Interviewer: An arginine projects from a strand beside a helix on archaeal SepF, a cell division protein. That site is our target, and the binder is a nanobody.

The target sequence is: MAHSPLYVKALPLQELDDVEIIKTEIRTGNILIVRITPLARKSVDETKLAITELTDHVKSIGGDIARLGEERIVITPPGVKIWRRETASPESAIPAVPLQKETLPGTS

The starting nanobody is: QLQLVESGGGLVQAGGSMRLSCAASGTFEILAMGWHRQAPGKQRELVAKITGKFTKYDDSVKGRFTISRDNTKNTVYLQMNSLKVEDTAVYYCAAIPNSEDISYYWGQGTQVTVSS

A model of the two together, with the target as the first chain:
Amino acid sequence: MAHSPLYVKALPLQELDDVEIIKTEIRTGNILIVRITPLARKSVDETKLAITELTDHVKSIGGDIARLGEERIVITPPGVKIWRRETASPESAIPAVPLQKETLPGTS
Amino acid sequence: QLQLVESGGGLVQAGGSMRLSCAASGTFEILAMGWHRQAPGKQRELVAKITGKFTKYDDSVKGRFTISRDNTKNTVYLQMNSLKVEDTAVYYCAAIPNSEDISYYWGQGTQVTVSS
């Protein structure tokens, strides 16, 4: 039973340890916009680890995560999906109908 | 479009060793690569992951399995030593590209069978 509003929060990722703070915000059901630039300027490897850990956490609770430009990521709680522009998905990810052209109408 | 090409796998006796490899192709930088496994009737579980210079292992394989990455290419290796019958599973390579859509990509899997 939620009396509190849903927030969209902007948070910096300044140190690897900030991942735990961000996970706590995810668990409270907020939408987060995380600026990764502060950590990325100090350590590419730690930034990769932070994004990976956040991805694992978000997916485990049914949330969503995506890049928002070069400097930010957006993280959403369960029930809020990030709209993605249609990209070339493998057609094999959908039950495939064999490619065939309709033959002339003698087939019924 | 990220493609993962796995190699290795097969049959090995308990106590033996095996090495898996996985090459990621495409134009994307890779955030993380690793291996998951799925035994019959079980859920897919993490085995080992490498993210930048950091590694993570499932407790059941610590000290026996080693994940490593070729710094000159997007290729990851899983060295599996002291194999046990319970390591029998389909092993899947997994990767997260550094792209707008942060998502897991999976290989087709390779069977590893450990006989007693």

How do they meet?

Designer: All structures and binding effects here are computed, and none is a laboratory measurement. Numbering is sequential along each chain, with no antibody scheme. The arginine is target Arg67, and the binder's CDR3 loop lies along its strand. CDR1 and CDR2 cover the target helix bearing Asp45, Lys48, Leu49 and Asp56.

Interviewer: What happens with Asn98→Tyr and Ile102→Leu in CDR3?

Designer: The pair comes out ahead in the prediction and becomes the baseline. Binder Asn98 hydrogen-bonds to target Arg67, whereas tyrosine rests against Arg67 and Ile51. As the pose shifts, binder Leu102 trades target Thr55 and Arg67 for Ile51 and a backbone hydrogen bond to Lys59. Extra nonpolar burial may help, but neither edit is isolated.

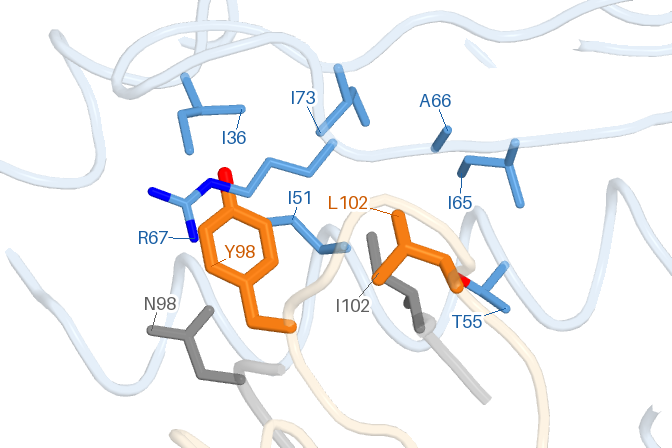
Asn98→Tyr and Ile102→Leu near target Ile51 and Arg67, with old side chains gray, new ones orange and target residues blue. Dashes in these pictures mark polar contacts in a single prediction; the text goes by what most predictions agree on, which may be fewer bonds.

Interviewer: And Tyr104→Phe, further along that loop?

Designer: It is predicted to weaken binding. Without its hydroxyl, the ring touches target Asp56 and Lys59 but cannot hydrogen-bond to Asp56, which is probably the cost. The binder also moves, and its Asp101 loses a salt bridge to target Arg84.

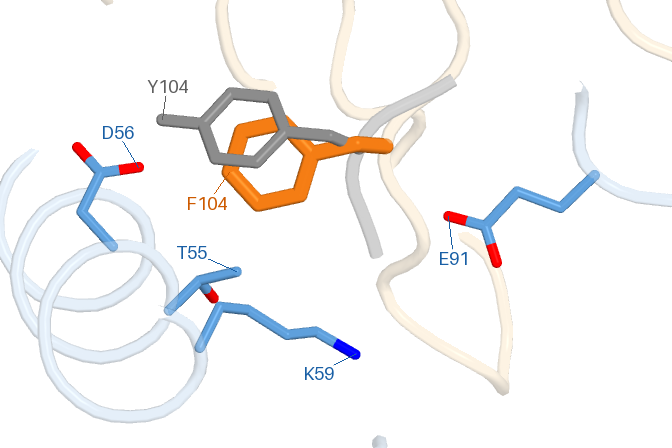
Tyr104→Phe beside target Asp56 and Lys59.

Interviewer: How about Phe54→Leu in CDR2 with Ser103→Asn in CDR3?

Designer: The calculation disfavors that variant. Binder Phe54 spans target Asp45, Glu46 and Leu49, while the smaller leucine reaches only Leu49. Binder Ser103 hydrogen-bonds to target Lys59, which asparagine merely grazes. Either loss could matter.

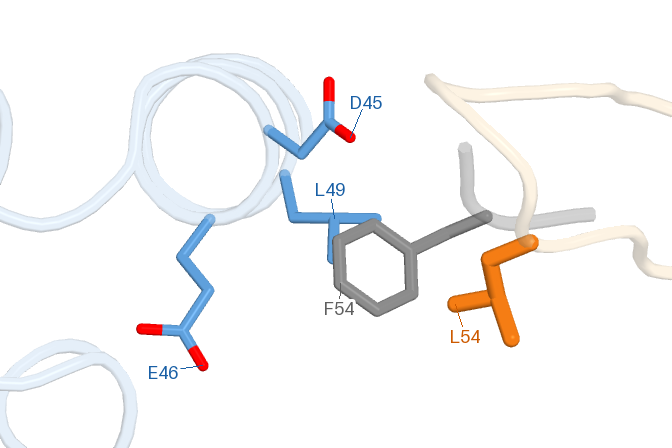
Phe54→Leu beside target Asp45, Glu46 and Leu49.

Interviewer: What about Ile96→Leu and Tyr105→His, both in CDR3?

Designer: Together they are predicted to strengthen binding, and both join the baseline. Binder Ile96 only brushes the helix, but leucine, branching further from the backbone, settles against target Thr52 and Thr55 in an adjusted pose. Neither residue at binder position 105 keeps a stable target contact. Better packing by leucine is plausible, though histidine could contribute indirectly.

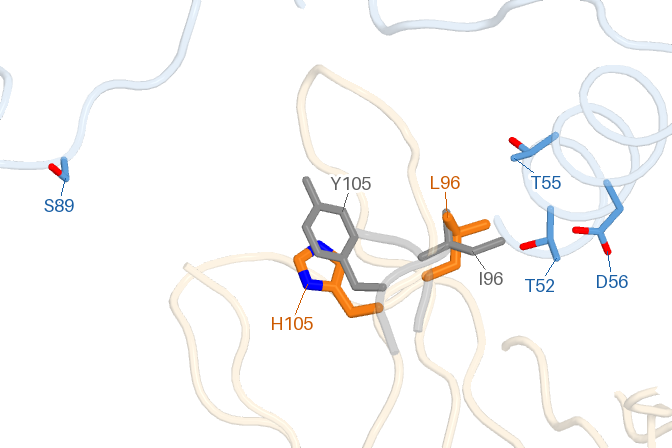
Ile96→Leu and Tyr105→His, with target Thr52, Thr55 and Asp56.

Interviewer: Where do Phe54→Arg and Ser99→Thr land?

Designer: Behind the baseline in the prediction. Arginine might seem suited to target Asp45 and Glu46, yet it forms no salt bridge with them and keeps only the ring's contact with Leu49. In CDR3, serine and threonine alike just skim target Arg67, so I suspect the missing ring.

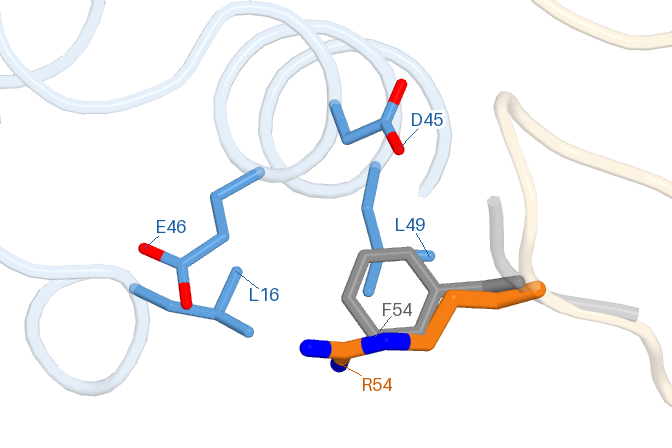
Phe54→Arg near target Asp45, Glu46 and Leu49.

Interviewer: What does Tyr98→Glu do alone?

Designer: It makes the nanobody less likely to bind, by the model. Glutamate gains a salt bridge to target Arg67 but gives up tyrosine's packing on Ile51 and Arg67 and its backbone hydrogen bond to Arg67. Binder Glu29 also loses its salt bridge to target Lys48. The new charge pair apparently cannot repay those losses.

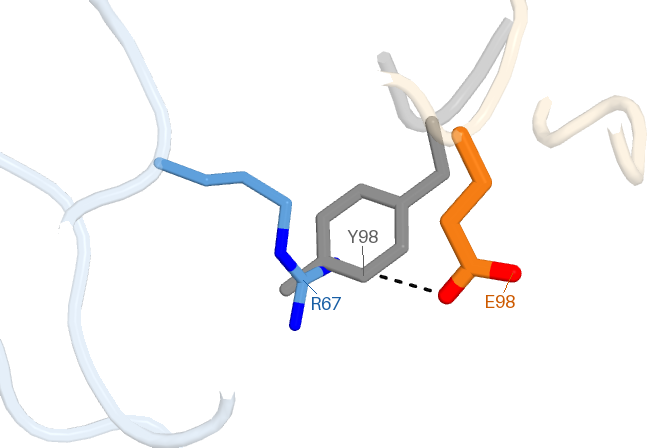
Tyr98→Glu at target Arg67, with the old binder overlaid on the new pose.

Interviewer: And Leu96→Thr?

Designer: That comes out far behind in the prediction. The shorter, more polar threonine loses leucine's hold on target Thr52 and Thr55, and the pose changes. As a lone edit, it suggests that this position needs enough nonpolar reach to meet the helix.

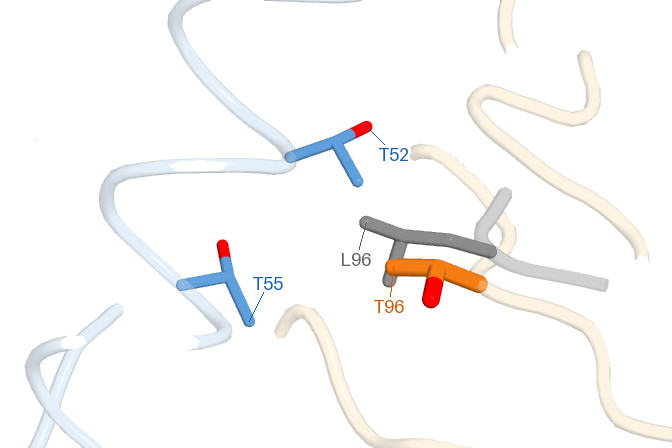
Leu96→Thr opposite target Thr52 and Thr55.

Interviewer: How do Ser99→Gln and Leu102→Tyr fare?

Designer: They are strongly disfavored by the calculation. Glutamine, like serine, hardly meets target Arg67. Tyrosine keeps leucine's partners and adds target Ile73, but binder Tyr98 loses both target Ile51 and its backbone hydrogen bond to Arg67. The bulky newcomer may be crowding its neighbor.

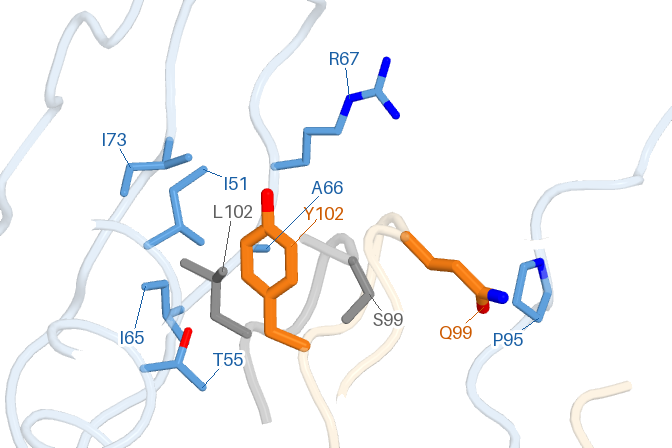
Ser99→Gln and Leu102→Tyr near target Ile51, Arg67 and Ile73.

Interviewer: What of Phe54→Thr with Asp101→Trp?

Designer: Predicted binding weakens sharply. Threonine retains only target Leu49, and in the altered pose binder Lys53 comes away from target Asp45. In CDR3, tryptophan lies against target Arg84 as aspartate does and adds a backbone hydrogen bond. Uncovering the helix may be the problem, though tryptophan's bulk could share the blame.

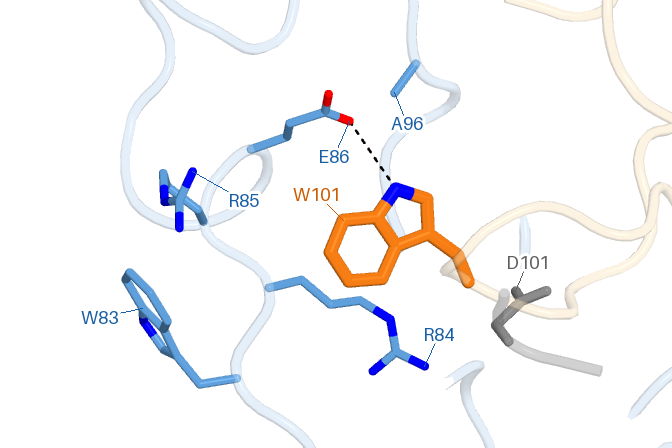
Asp101→Trp near target Trp83, Arg84 and Arg85.

Interviewer: And Phe54→Tyr with Glu100→Asp?

Designer: The prediction is about level, so the baseline stays. Tyrosine covers target Asp45, Glu46 and Leu49 just as phenylalanine does, consistent with a flat ring suiting that surface. In CDR3, aspartate keeps the backbone pairing with target Arg67 and adds a salt bridge to it, without evident net benefit.

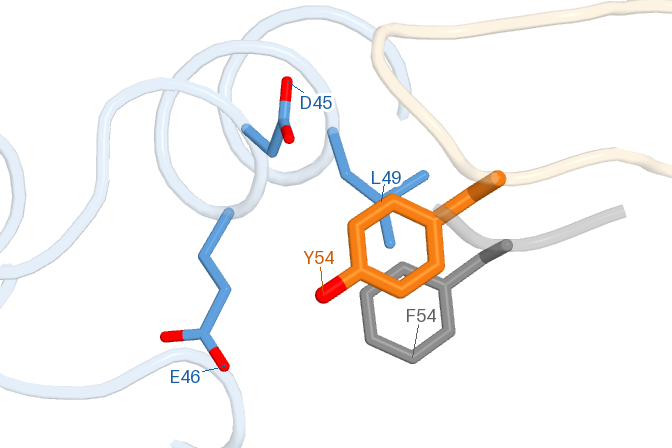
Phe54→Tyr beside target Asp45, Glu46 and Leu49.

Interviewer: What happens with Gly52→Arg in CDR2?

Designer: The variant is much less likely to bind, by the model. Glycine scarcely touches target Asp45 and Lys48. Arginine forms a salt bridge with Asp45, but the binder is displaced: its Leu31 leaves target Ile51, and its Thr51 leaves target Lys48 and Thr52. There may be little room for a side chain here.

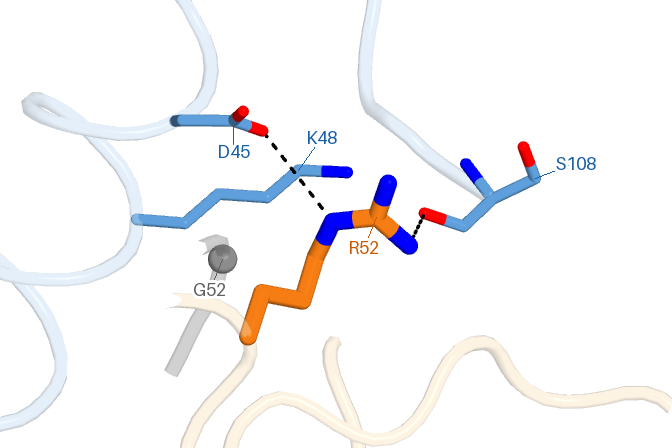
Gly52→Arg near target Asp45 and Lys48.

Interviewer: How about Thr51→Ser in CDR2 with Tyr98→Arg?

Designer: The calculation heavily disfavors them. In the baseline, binder Thr51 sits against target Lys48, Leu49 and Thr52, and binder Tyr98 against target Ile51 and Arg67. The variant has no reliable placement, so its contacts cannot explain the result. Losing a methyl group or bringing positive charge near target Arg67 might each hurt.

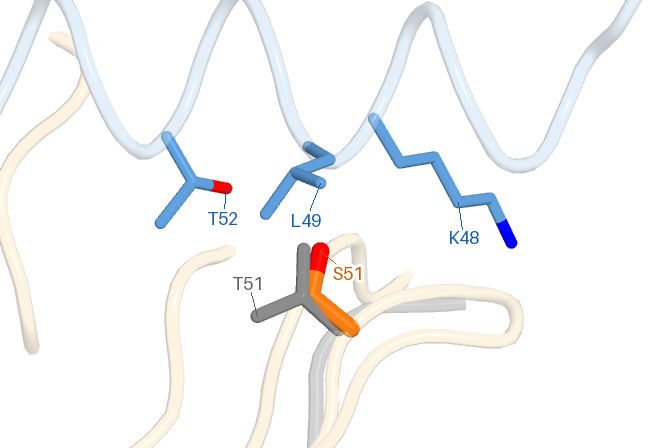
Thr51→Ser near target Lys48, Leu49 and Thr52, with the variant overlaid on the earlier pose.

Interviewer: What does Leu102→Ile, the starting residue there, do?

Designer: It is favored by the calculation and enters the baseline. Isoleucine keeps target Ile65 and Ala66, exchanges Ile51 and Arg67 for Thr55, and makes backbone hydrogen bonds with Lys59 and Ile65. Nearby, binder Tyr98 reaches target Ile73, and binder Ser99 takes over from Glu100 in pairing with the backbone of target Arg67. Isoleucine branches close to the backbone and favors extended conformations, which may seat the loop better along the strand.

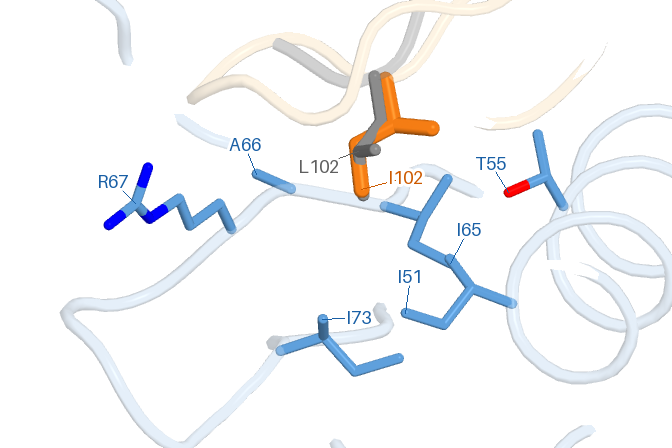
Leu102→Ile among target Thr55, Ile65 and Ala66.

Interviewer: And Leu31→Phe in CDR1 with Gly52→Ala?

Designer: That pair falls far behind in the prediction. Binder Leu31 normally nestles against target Lys48 and Ile51, with binder Gly52 also near Lys48. Both edits add bulk facing the helix, so crowding is conceivable, but the modelled pose is too uncertain to show it.

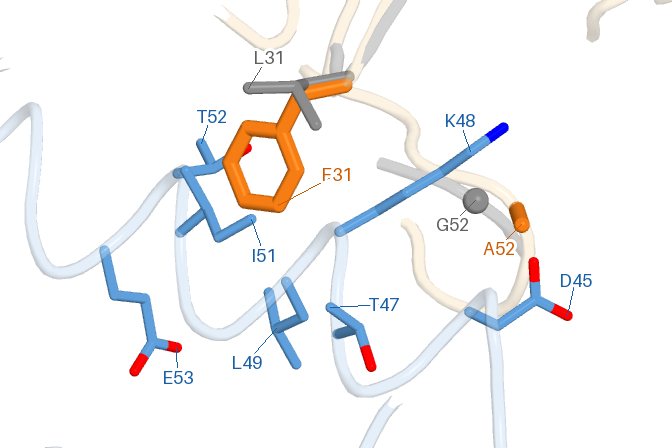
Leu31→Phe and Gly52→Ala near target Asp45, Lys48 and Ile51, with the variant overlaid on the earlier pose.

Interviewer: What about Thr51→Gln with Ile102→Val?

Designer: They are predicted to weaken binding greatly. The pose moves, and glutamine keeps target Leu49 and Thr52 but loses Lys48. Valine, only a carbon smaller than isoleucine, holds just target Ala66, losing Thr55, Ile65 and the backbone hydrogen bonds. Both positions may need a close fit, though their effects cannot be separated.

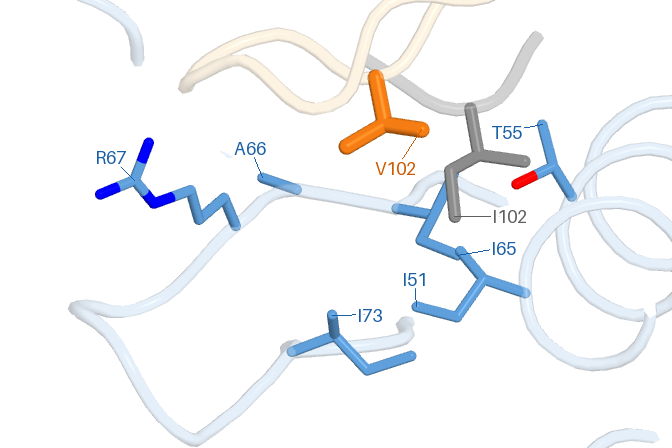
Ile102→Val near target Thr55, Ile65 and Ala66.

Interviewer: How do Phe54→Tyr and Ser99→Thr compare with the baseline?

Designer: Predicted binding is essentially unchanged, and neither is kept. Tyrosine again spans target Asp45, Glu46 and Leu49. Threonine preserves serine's hydrogen bond with target Arg67, probably because that bond joins the backbones and uses neither side chain.

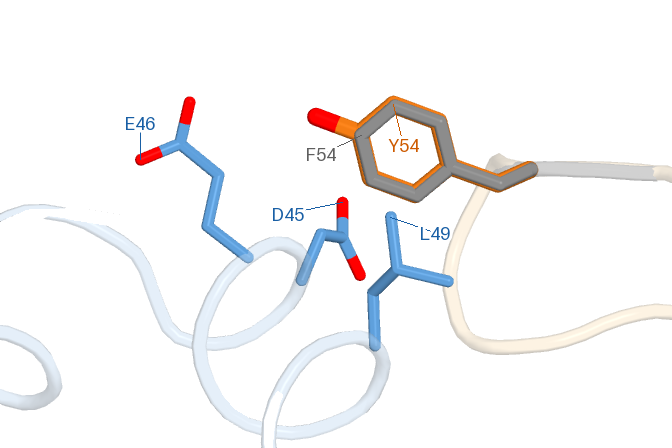
Phe54→Tyr near target Asp45, Glu46 and Leu49, with the old binder overlaid on the new pose.

Interviewer: Which design ranks highest overall?

Designer: The one carrying Ile96→Leu, Asn98→Tyr and Tyr105→His, with Ile102 restored. It comes out far ahead of the start in the prediction, with a confidently modelled interface.

Its sequence is: QLQLVESGGGLVQAGGSMRLSCAASGTFEILAMGWHRQAPGKQRELVAKITGKFTKYDDSVKGRFTISRDNTKNTVYLQMNSLKVEDTAVYYCAALPYSEDISYHWGQGTQVTVSS

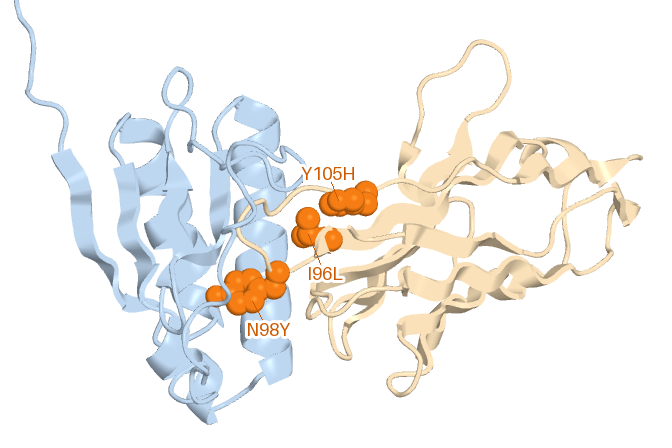
The final complex, with the target pale blue, the binder pale orange and side chains that differ from the start as orange spheres.

Interviewer: So what does this target want from a binder?

Designer: The predictions favor closely fitted packing across the helix and strand. In the binder's CDR3, that means leucine at 96 against target Thr52 and Thr55, tyrosine at 98 over target Ile51, Arg67 and Ile73, and isoleucine at 102 beside target Ile65 and Ala66. Backbone hydrogen bonds tie this loop to the strand, and binder Tyr104 offers its hydroxyl to target Asp56.

Along the helix, they favor an aromatic ring at binder position 54, either phenylalanine or tyrosine, and glycine at 52. Binder Leu31 and Thr51 also look worth keeping, though that evidence comes from paired edits. Binder Glu29 and Lys49 supply salt bridges to target Lys48 and Asp56, respectively.

The calculations disfavor variants that shorten binder Leu96, enlarge Gly52, resize position 102 or lose the ring at 54 or 98. They also caution against buying a salt bridge at the expense of packing, however inviting target Arg67 and Asp45 may look.